The binder covers a surface of strands, loops and a little helix on the EIIB type-1 domain of the MurNAc-GlcNAc-specific PTS component EIIBC from Staphylococcus haemolyticus. The binder is a 126-residue nanobody, numbered sequentially rather than by an antibody scheme.

Target sequence: QQLAHHILDAVGGIDNVDNIIHCMTRVRLKINNETQVDYPKLKNIEGVLGVIQDERLQIVVGPGTVNEVSAEMVKLSGVQLGE

Starting nanobody: EVQLLESGGGLVQPGGSLRLSCAASGFTIDDSEMSWVRQAPGKGPEWVSGIIGEYGITYYADSVQGRFTISRDNSKNTLYLQMNSLRAEDTAVYYCARVSDRDGYSDNLWDYYDSRGQGTLVTVSS

At the start, binder Glu33 in CDR1 hydrogen-bonds to target Thr25 and forms a salt bridge with target Arg26. CDR2 covers the hydrophobic strand residues Leu49, Ile52 and Val60 of the target, while CDR3 lies against target Met24, Pro63 and Asn67.

All structures and outcomes here are computed, and none has been tested experimentally. Each variant edits the best nanobody so far, called the template, and is compared with it.

## Variant 1: along CDR3

Val99→Ser, Asp103→Arg and Tyr105→Ala are together predicted to be neutral for binding. They shorten the side chains that pack against target Met24, Thr25 and Asn67. The new pose is uncertain, so contacts cannot explain why this costs so little. The starting design remains the template.

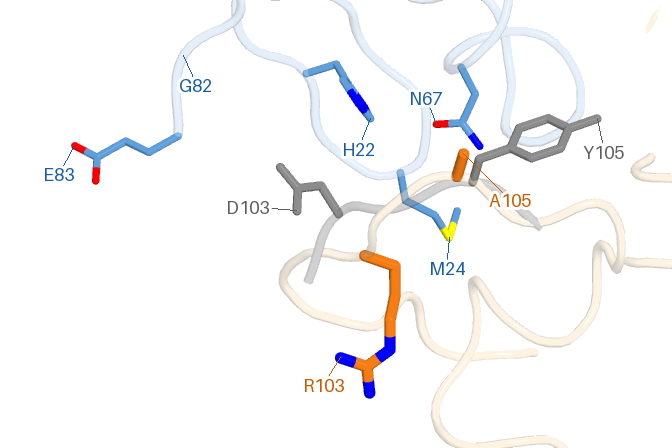
Tyr105→Ala and Asp103→Arg near target His22, Met24 and Asn67, with old side chains gray, new ones orange and target residues blue. Each close-up shows one of several predicted models, with close polar atoms joined by dashes; the text goes by what most predictions agree on, which may be fewer bonds.

## Variant 2: phenylalanines in CDR2

Tyr55→Phe with Ile57→Phe is likely a setback. Both original residues touch target Ile52, and binder Tyr55 hydrogen-bonds to target Asp54 and Gln58. No reliable pose emerges, so either the missing hydroxyl or the added bulk could be responsible.

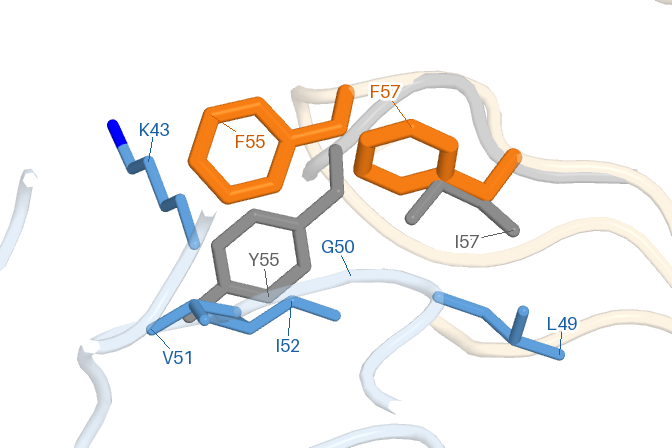
Tyr55→Phe and Ile57→Phe near target Leu49 and Ile52, with the old binder laid onto the new pose.

## Variant 3: positions 102 and 104

Arg102→Val with Gly104→Thr is classed as affinity-reducing in the prediction. Both original residues only graze the target around its Met24, and the variant cannot be placed with confidence. One possibility is that β-branched side chains restrict the loop's shape.

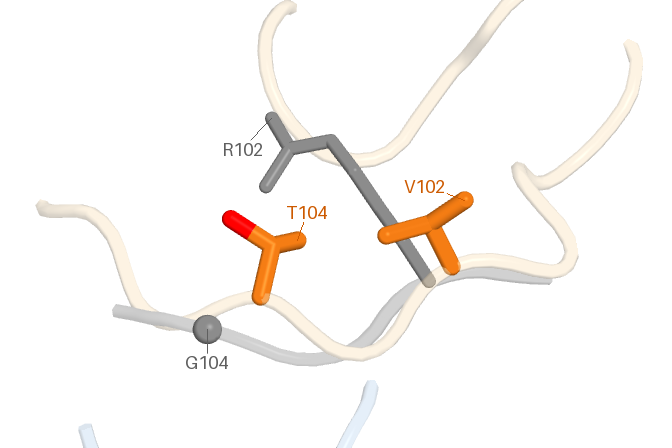
Gly104→Thr and Arg102→Val, with the old binder laid onto the new pose and no target residue close enough to draw.

## Variant 4: three hydrophobic side chains

Tyr55→Ile, Arg102→Met and Asp103→Leu are predicted to be slightly beneficial for binding, and all enter the template. Binder Ile55 keeps the contact with target Ile52 but loses the hydrogen bonds, and binder Met102 stays peripheral. Binder Leu103 packs against target Ile21 and Cys23, where aspartate made little contact, a plausible source of the gain. The pose also shifts, moving binder Ile57 from target Ile52 to target Leu49, so no single edit can take the credit.

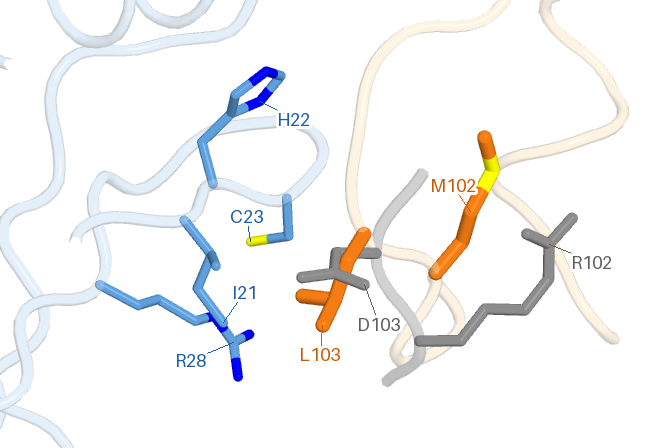
Asp103→Leu and Arg102→Met near target Ile21, His22, Cys23 and Arg28, with the old binder overlaid on the new pose.

## Variant 5: positions 104 and 112

Gly104→His with Tyr112→Leu is likely a wash, and the template stands. Histidine meets target Glu83, whereas glycine made a backbone hydrogen bond to target His22. Leucine keeps the contact with target Met24. Elsewhere, binder Asp101 gains a salt bridge to target Arg28 while binder Leu103 leaves target Ile21, so gains and losses may cancel.

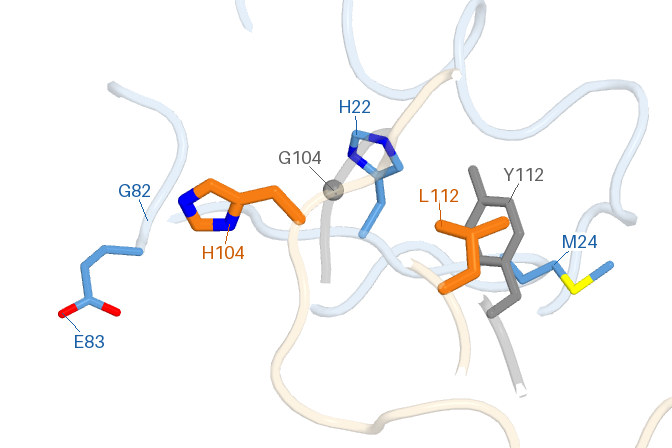
Gly104→His and Tyr112→Leu near target His22, Met24 and Glu83.

## Variant 6: positions 55 and 57

Ile55→Asp with Ile57→Met is predicted to reduce affinity. The isoleucines rest on target Ile52 and Leu49, respectively. A charge probably suits this nonpolar patch poorly, although the new pose is too uncertain to confirm it.

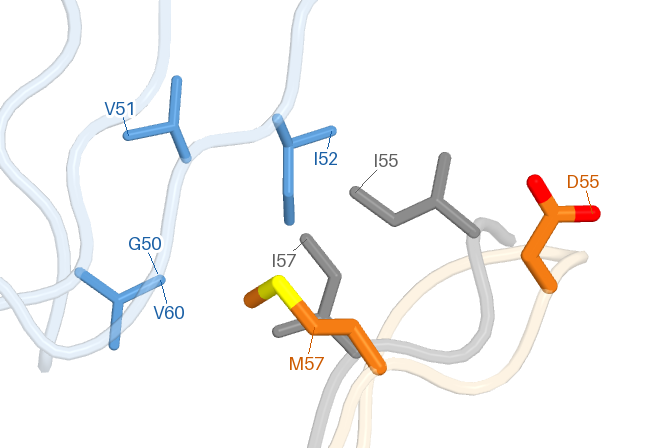
Ile57→Met and Ile55→Asp near target Ile52 and Val60, with the old binder overlaid on the new pose.

## Variant 7: charges in CDR3

Met102→Arg with Leu103→Asp is expected to be slightly detrimental to binding. Binder position 102 hardly reaches the target either way, while aspartate gives up leucine's packing on target Ile21 and Cys23. This reversal suggests that the CDR3 pair contributes to the gain in variant 4.

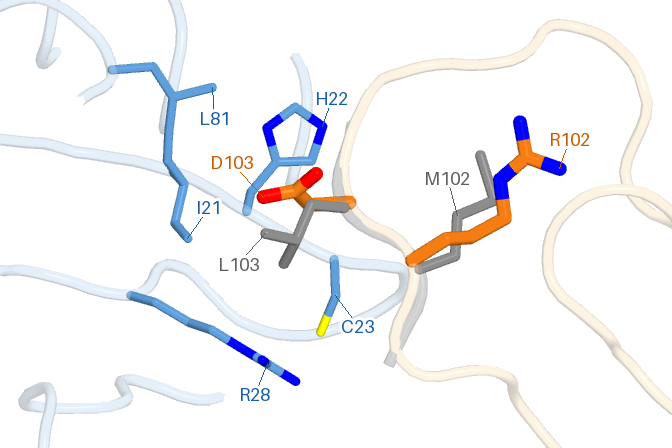
Leu103→Asp and Met102→Arg near target Ile21, Cys23 and Arg28.

## Variant 8: positions 59 and 113

Tyr59→Leu with Tyr113→Phe is likely an improvement, and both edits carry forward. Binder position 59 keeps target Thr25 but trades target Gly62 and Pro63 for Leu49 and Val60. Neighboring binder Ile57 gains target Gly50 and Val60, while phenylalanine sits on target Met24 as tyrosine did. A closer aliphatic fit against the strands is a reasonable explanation, though neither edit is tested alone.

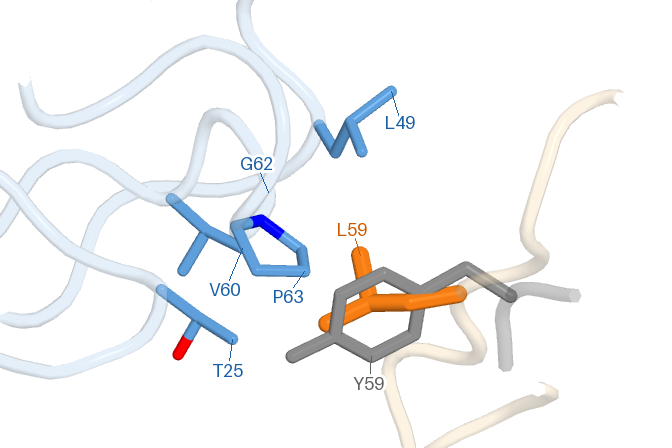
Tyr59→Leu among target Thr25, Leu49, Val60, Gly62 and Pro63.

## Variant 9: positions 57, 59 and 105

Ile57→Phe, Leu59→Tyr and Tyr105→Ser are computed to be strongly affinity-reducing. Two rings replace the aliphatic pair on target Leu49 and Val60, and the ring on target Asn67 disappears. Crowding at the strands is plausible, but there is no dependable pose to show it.

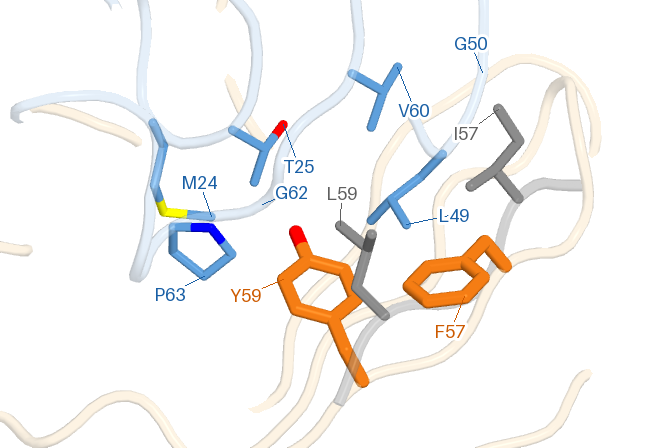
Leu59→Tyr and Ile57→Phe near target Thr25, Leu49, Gly50 and Val60.

## Variant 10: one edit in each CDR

Glu33→Ser, Ile57→His and Leu103→Asp are predicted to be highly detrimental to binding. Serine cannot form the salt bridge to target Arg26, and polar groups replace the hydrophobic ones on target Leu49 and Ile21. The pose is unresolved, and the three effects cannot be separated.

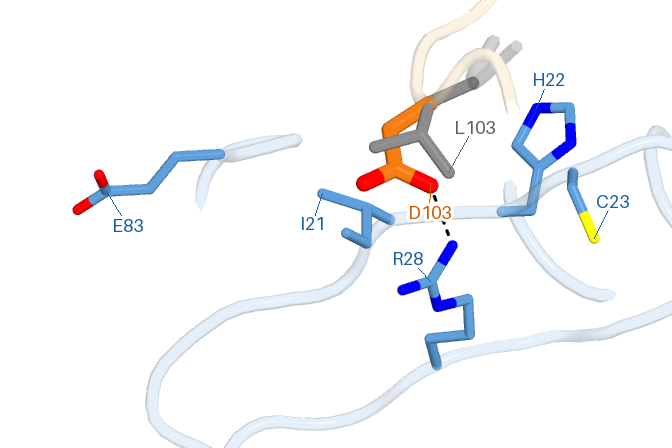
Leu103→Asp near target Ile21, Cys23 and Arg28.

## Variant 11: side-chain size

Ile57→Val with Leu103→Trp is likely a setback. The shorter valine keeps target Leu49 but loses target Gly50 and Val60. The larger tryptophan keeps target Ile21 but exchanges target Cys23 and Arg28 for Gly82. All four side chains are hydrophobic, so shape appears to matter too.

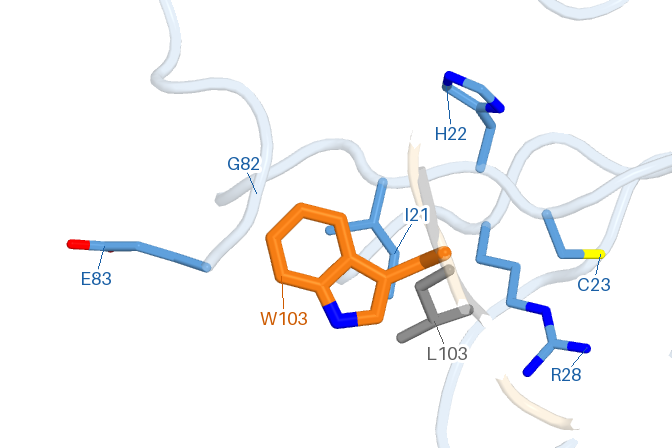
Leu103→Trp near target Ile21, Cys23, Arg28 and Gly82.

## Variant 12: positions 59 and 103

Leu59→Tyr with Leu103→Asp is modelled as sharply affinity-reducing. Restoring these starting residues removes one leucine from target Leu49 and Val60 and another from target Ile21 and Cys23. No trustworthy pose results, perhaps because two separate anchors are disturbed at once.

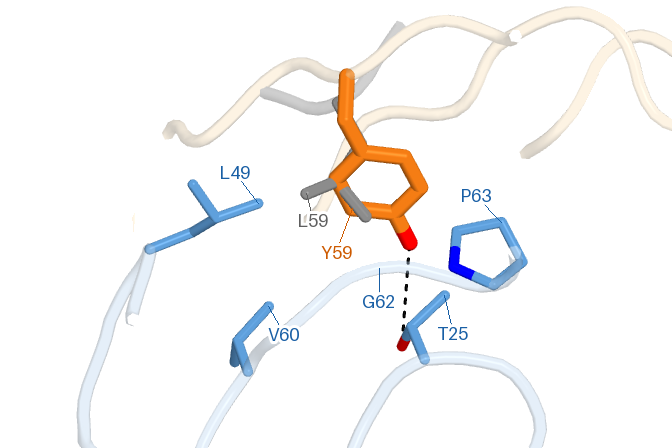
Leu59→Tyr near target Thr25, Leu49 and Val60.

## Variant 13: positions 54 and 103

Glu54→Ala with Leu103→Asp is expected to be very detrimental to binding. Binder position 54 has no steady contact before or after. Aspartate keeps target Ile21 and forms a salt bridge with target Arg28, but loses target Cys23. Binder Ile55 and Val99 also lose their packing on target Ile52 and Met24, respectively. A new salt bridge, it seems, need not repay lost packing.

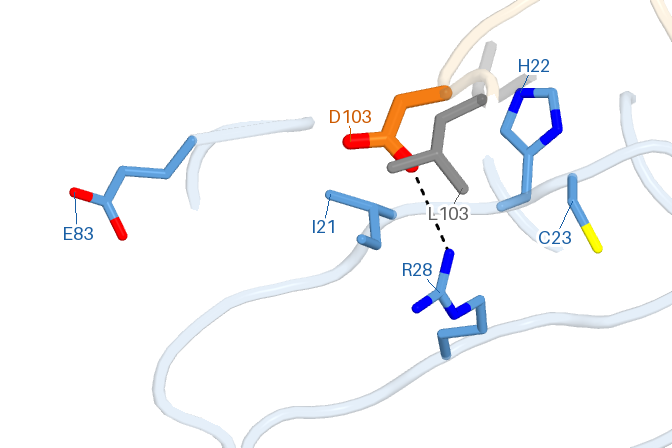
Leu103→Asp beside target Ile21, His22, Cys23 and Arg28.

## Variant 14: tyrosines in CDR3

Leu103→Tyr with Phe113→Tyr is likely a wash, and neither edit is kept. Each tyrosine retains its predecessor's partners: target Ile21, Cys23 and Arg28 for the first, target Met24 for the second. Added contacts elsewhere, including a salt bridge from binder Glu54 to target Arg26, bring no evident advantage.

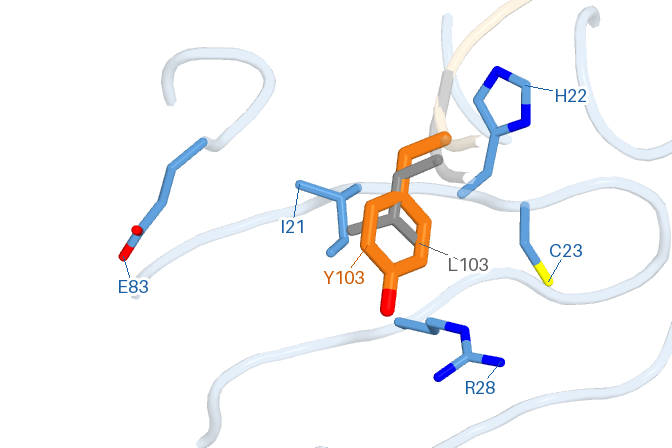
Leu103→Tyr near target Ile21, Cys23 and Arg28.

## Variant 15: positions 52 and 59

Ile52→Tyr with Leu59→Ile is predicted to reduce affinity greatly. In the template, binder Ile52 lies against target Arg26 and Val60, and binder Leu59 shares that valine. A larger ring or altered branching may disrupt this cluster, but the new arrangement is uncertain.

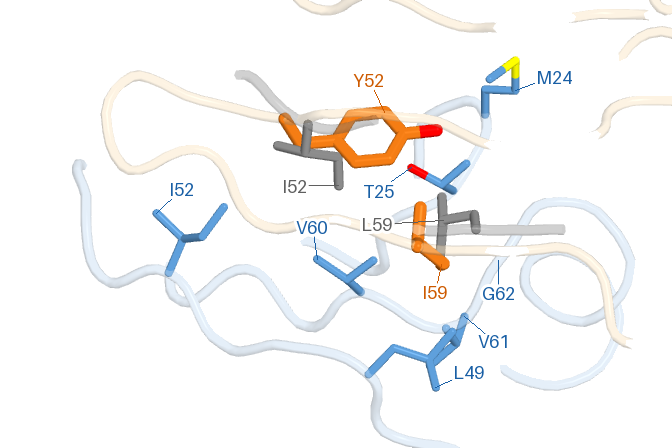
Binder Leu59→Ile and Ile52→Tyr near target Thr25, Leu49 and Val60.

## Variant 16: nonpolar exchanges

Ile57→Leu, Met102→Leu and Phe113→Ile are predicted to be neutral for binding, leaving the template unchanged. Binder Leu57 still covers target Leu49 and Val60, and binder position 102 remains marginal. Binder Ile113 scarcely reaches target Met24, but binder Leu109 now packs there and may compensate.

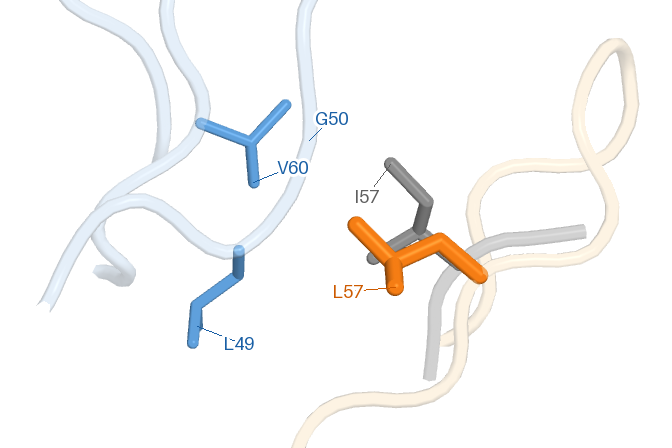
Ile57→Leu near target Leu49, Gly50 and Val60.

## Variant 17: positions 59 and 102

Leu59→Thr with Met102→Arg is likely a major setback. Leucine packs against target Thr25, Leu49 and Val60, whereas the small, polar threonine only brushes target Leu49. Binder Ile57 also loses target Gly50 and Val60. Since binder position 102 makes little contact either way, the edit at 59 is the likelier cause.

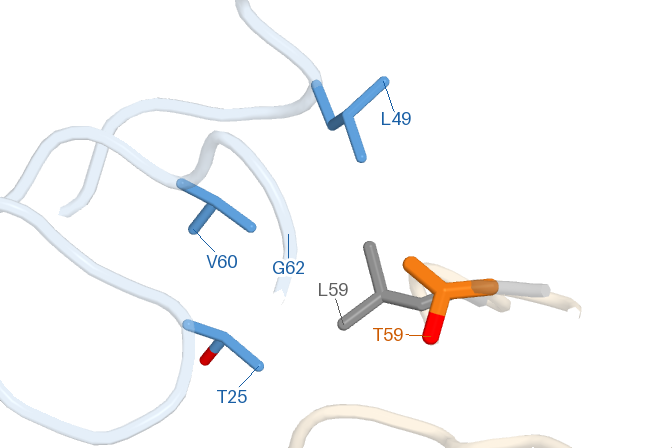
Leu59→Thr near target Thr25, Leu49 and Val60.

## Variant 18: three aromatic side chains

Ile57→Phe, Leu59→Tyr and Gly104→Tyr are computed to be strongly affinity-reducing. As in variant 9, rings replace the aliphatic pair on target Leu49 and Val60, and no convincing pose is found. Whether the backbone hydrogen bond from binder position 104 to target His22 survives is unknown.

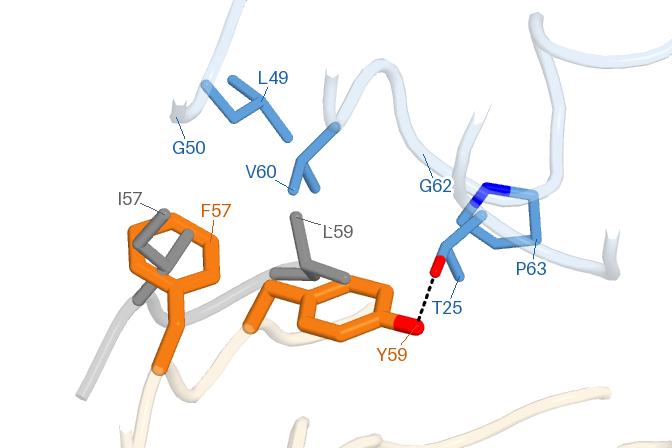
Leu59→Tyr and Ile57→Phe beside target Leu49, Gly50 and Val60.

## Variant 19: positions 55 and 103

Ile55→Tyr with Leu103→Tyr is predicted to be beneficial for binding and becomes the template. Binder Tyr103 adds target His22 to leucine's contacts with target Ile21, Cys23 and Arg28. Binder Tyr55 stays on target Ile52 without regaining its original hydrogen bonds, and binder Ile57 trades target Gly50 for target Ile52. The broad rings may cover more surface, but Tyr103 also appears in the neutral variant 14, so the credit belongs to the pair.

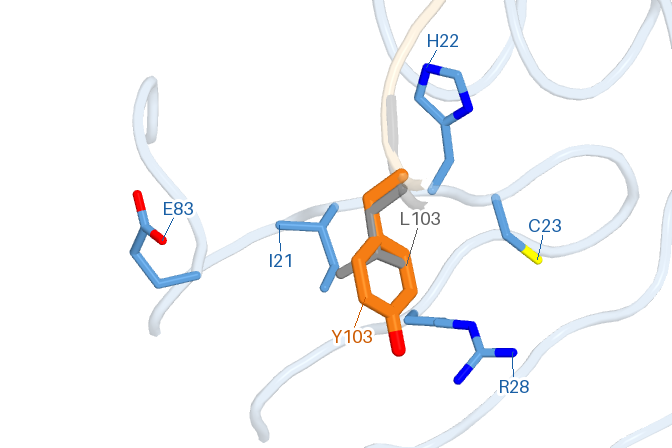
Leu103→Tyr beside target Ile21, His22, Cys23 and Arg28.

## What this surface asks of a binder

Variant 19 is the best design overall, predicted to be far better than the start, with moderate confidence in its interface. Its net edits are Tyr59→Leu, Arg102→Met, Asp103→Tyr and Tyr113→Phe.

Final nanobody: EVQLLESGGGLVQPGGSLRLSCAASGFTIDDSEMSWVRQAPGKGPEWVSGIIGEYGITLYADSVQGRFTISRDNSKNTLYLQMNSLRAEDTAVYYCARVSDMYGYSDNLWDYFDSRGQGTLVTVSS

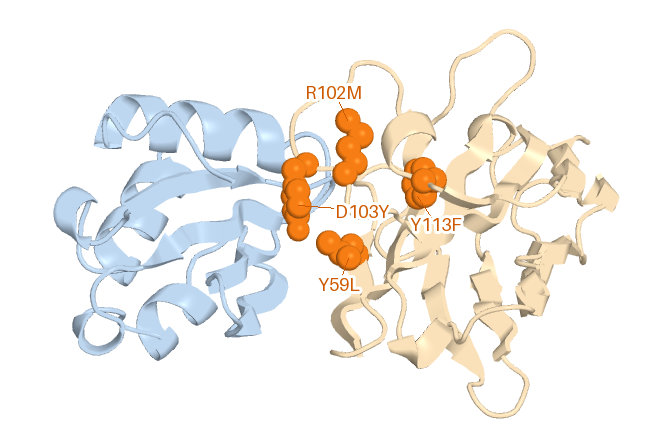
The final complex, with the target pale blue, the binder pale orange and side chains that differ from the start as orange spheres.

The predictions favor medium-sized aliphatic side chains over the target strands around Leu49 and Val60: isoleucine at binder position 52, isoleucine or leucine at 57, and leucine at 59. They favor leucine or tyrosine at binder position 103, against target Ile21, Cys23 and Arg28, with tyrosines at both 55 and 103 doing best.

The best design also keeps binder Glu33 paired with target Thr25 and Arg26, the backbone of binder Gly104 bonded to target His22, and binder Val99, Tyr112 and Phe113 around target Met24, where the predictions tolerate more variety.

They disfavor designs with rings at binder positions 52 or 57, tyrosine or threonine at 59, or aspartate at 55 or 103, though each judgment rests on combined edits. Overall, they favor well-fitted nonpolar packing over additional charge pairs.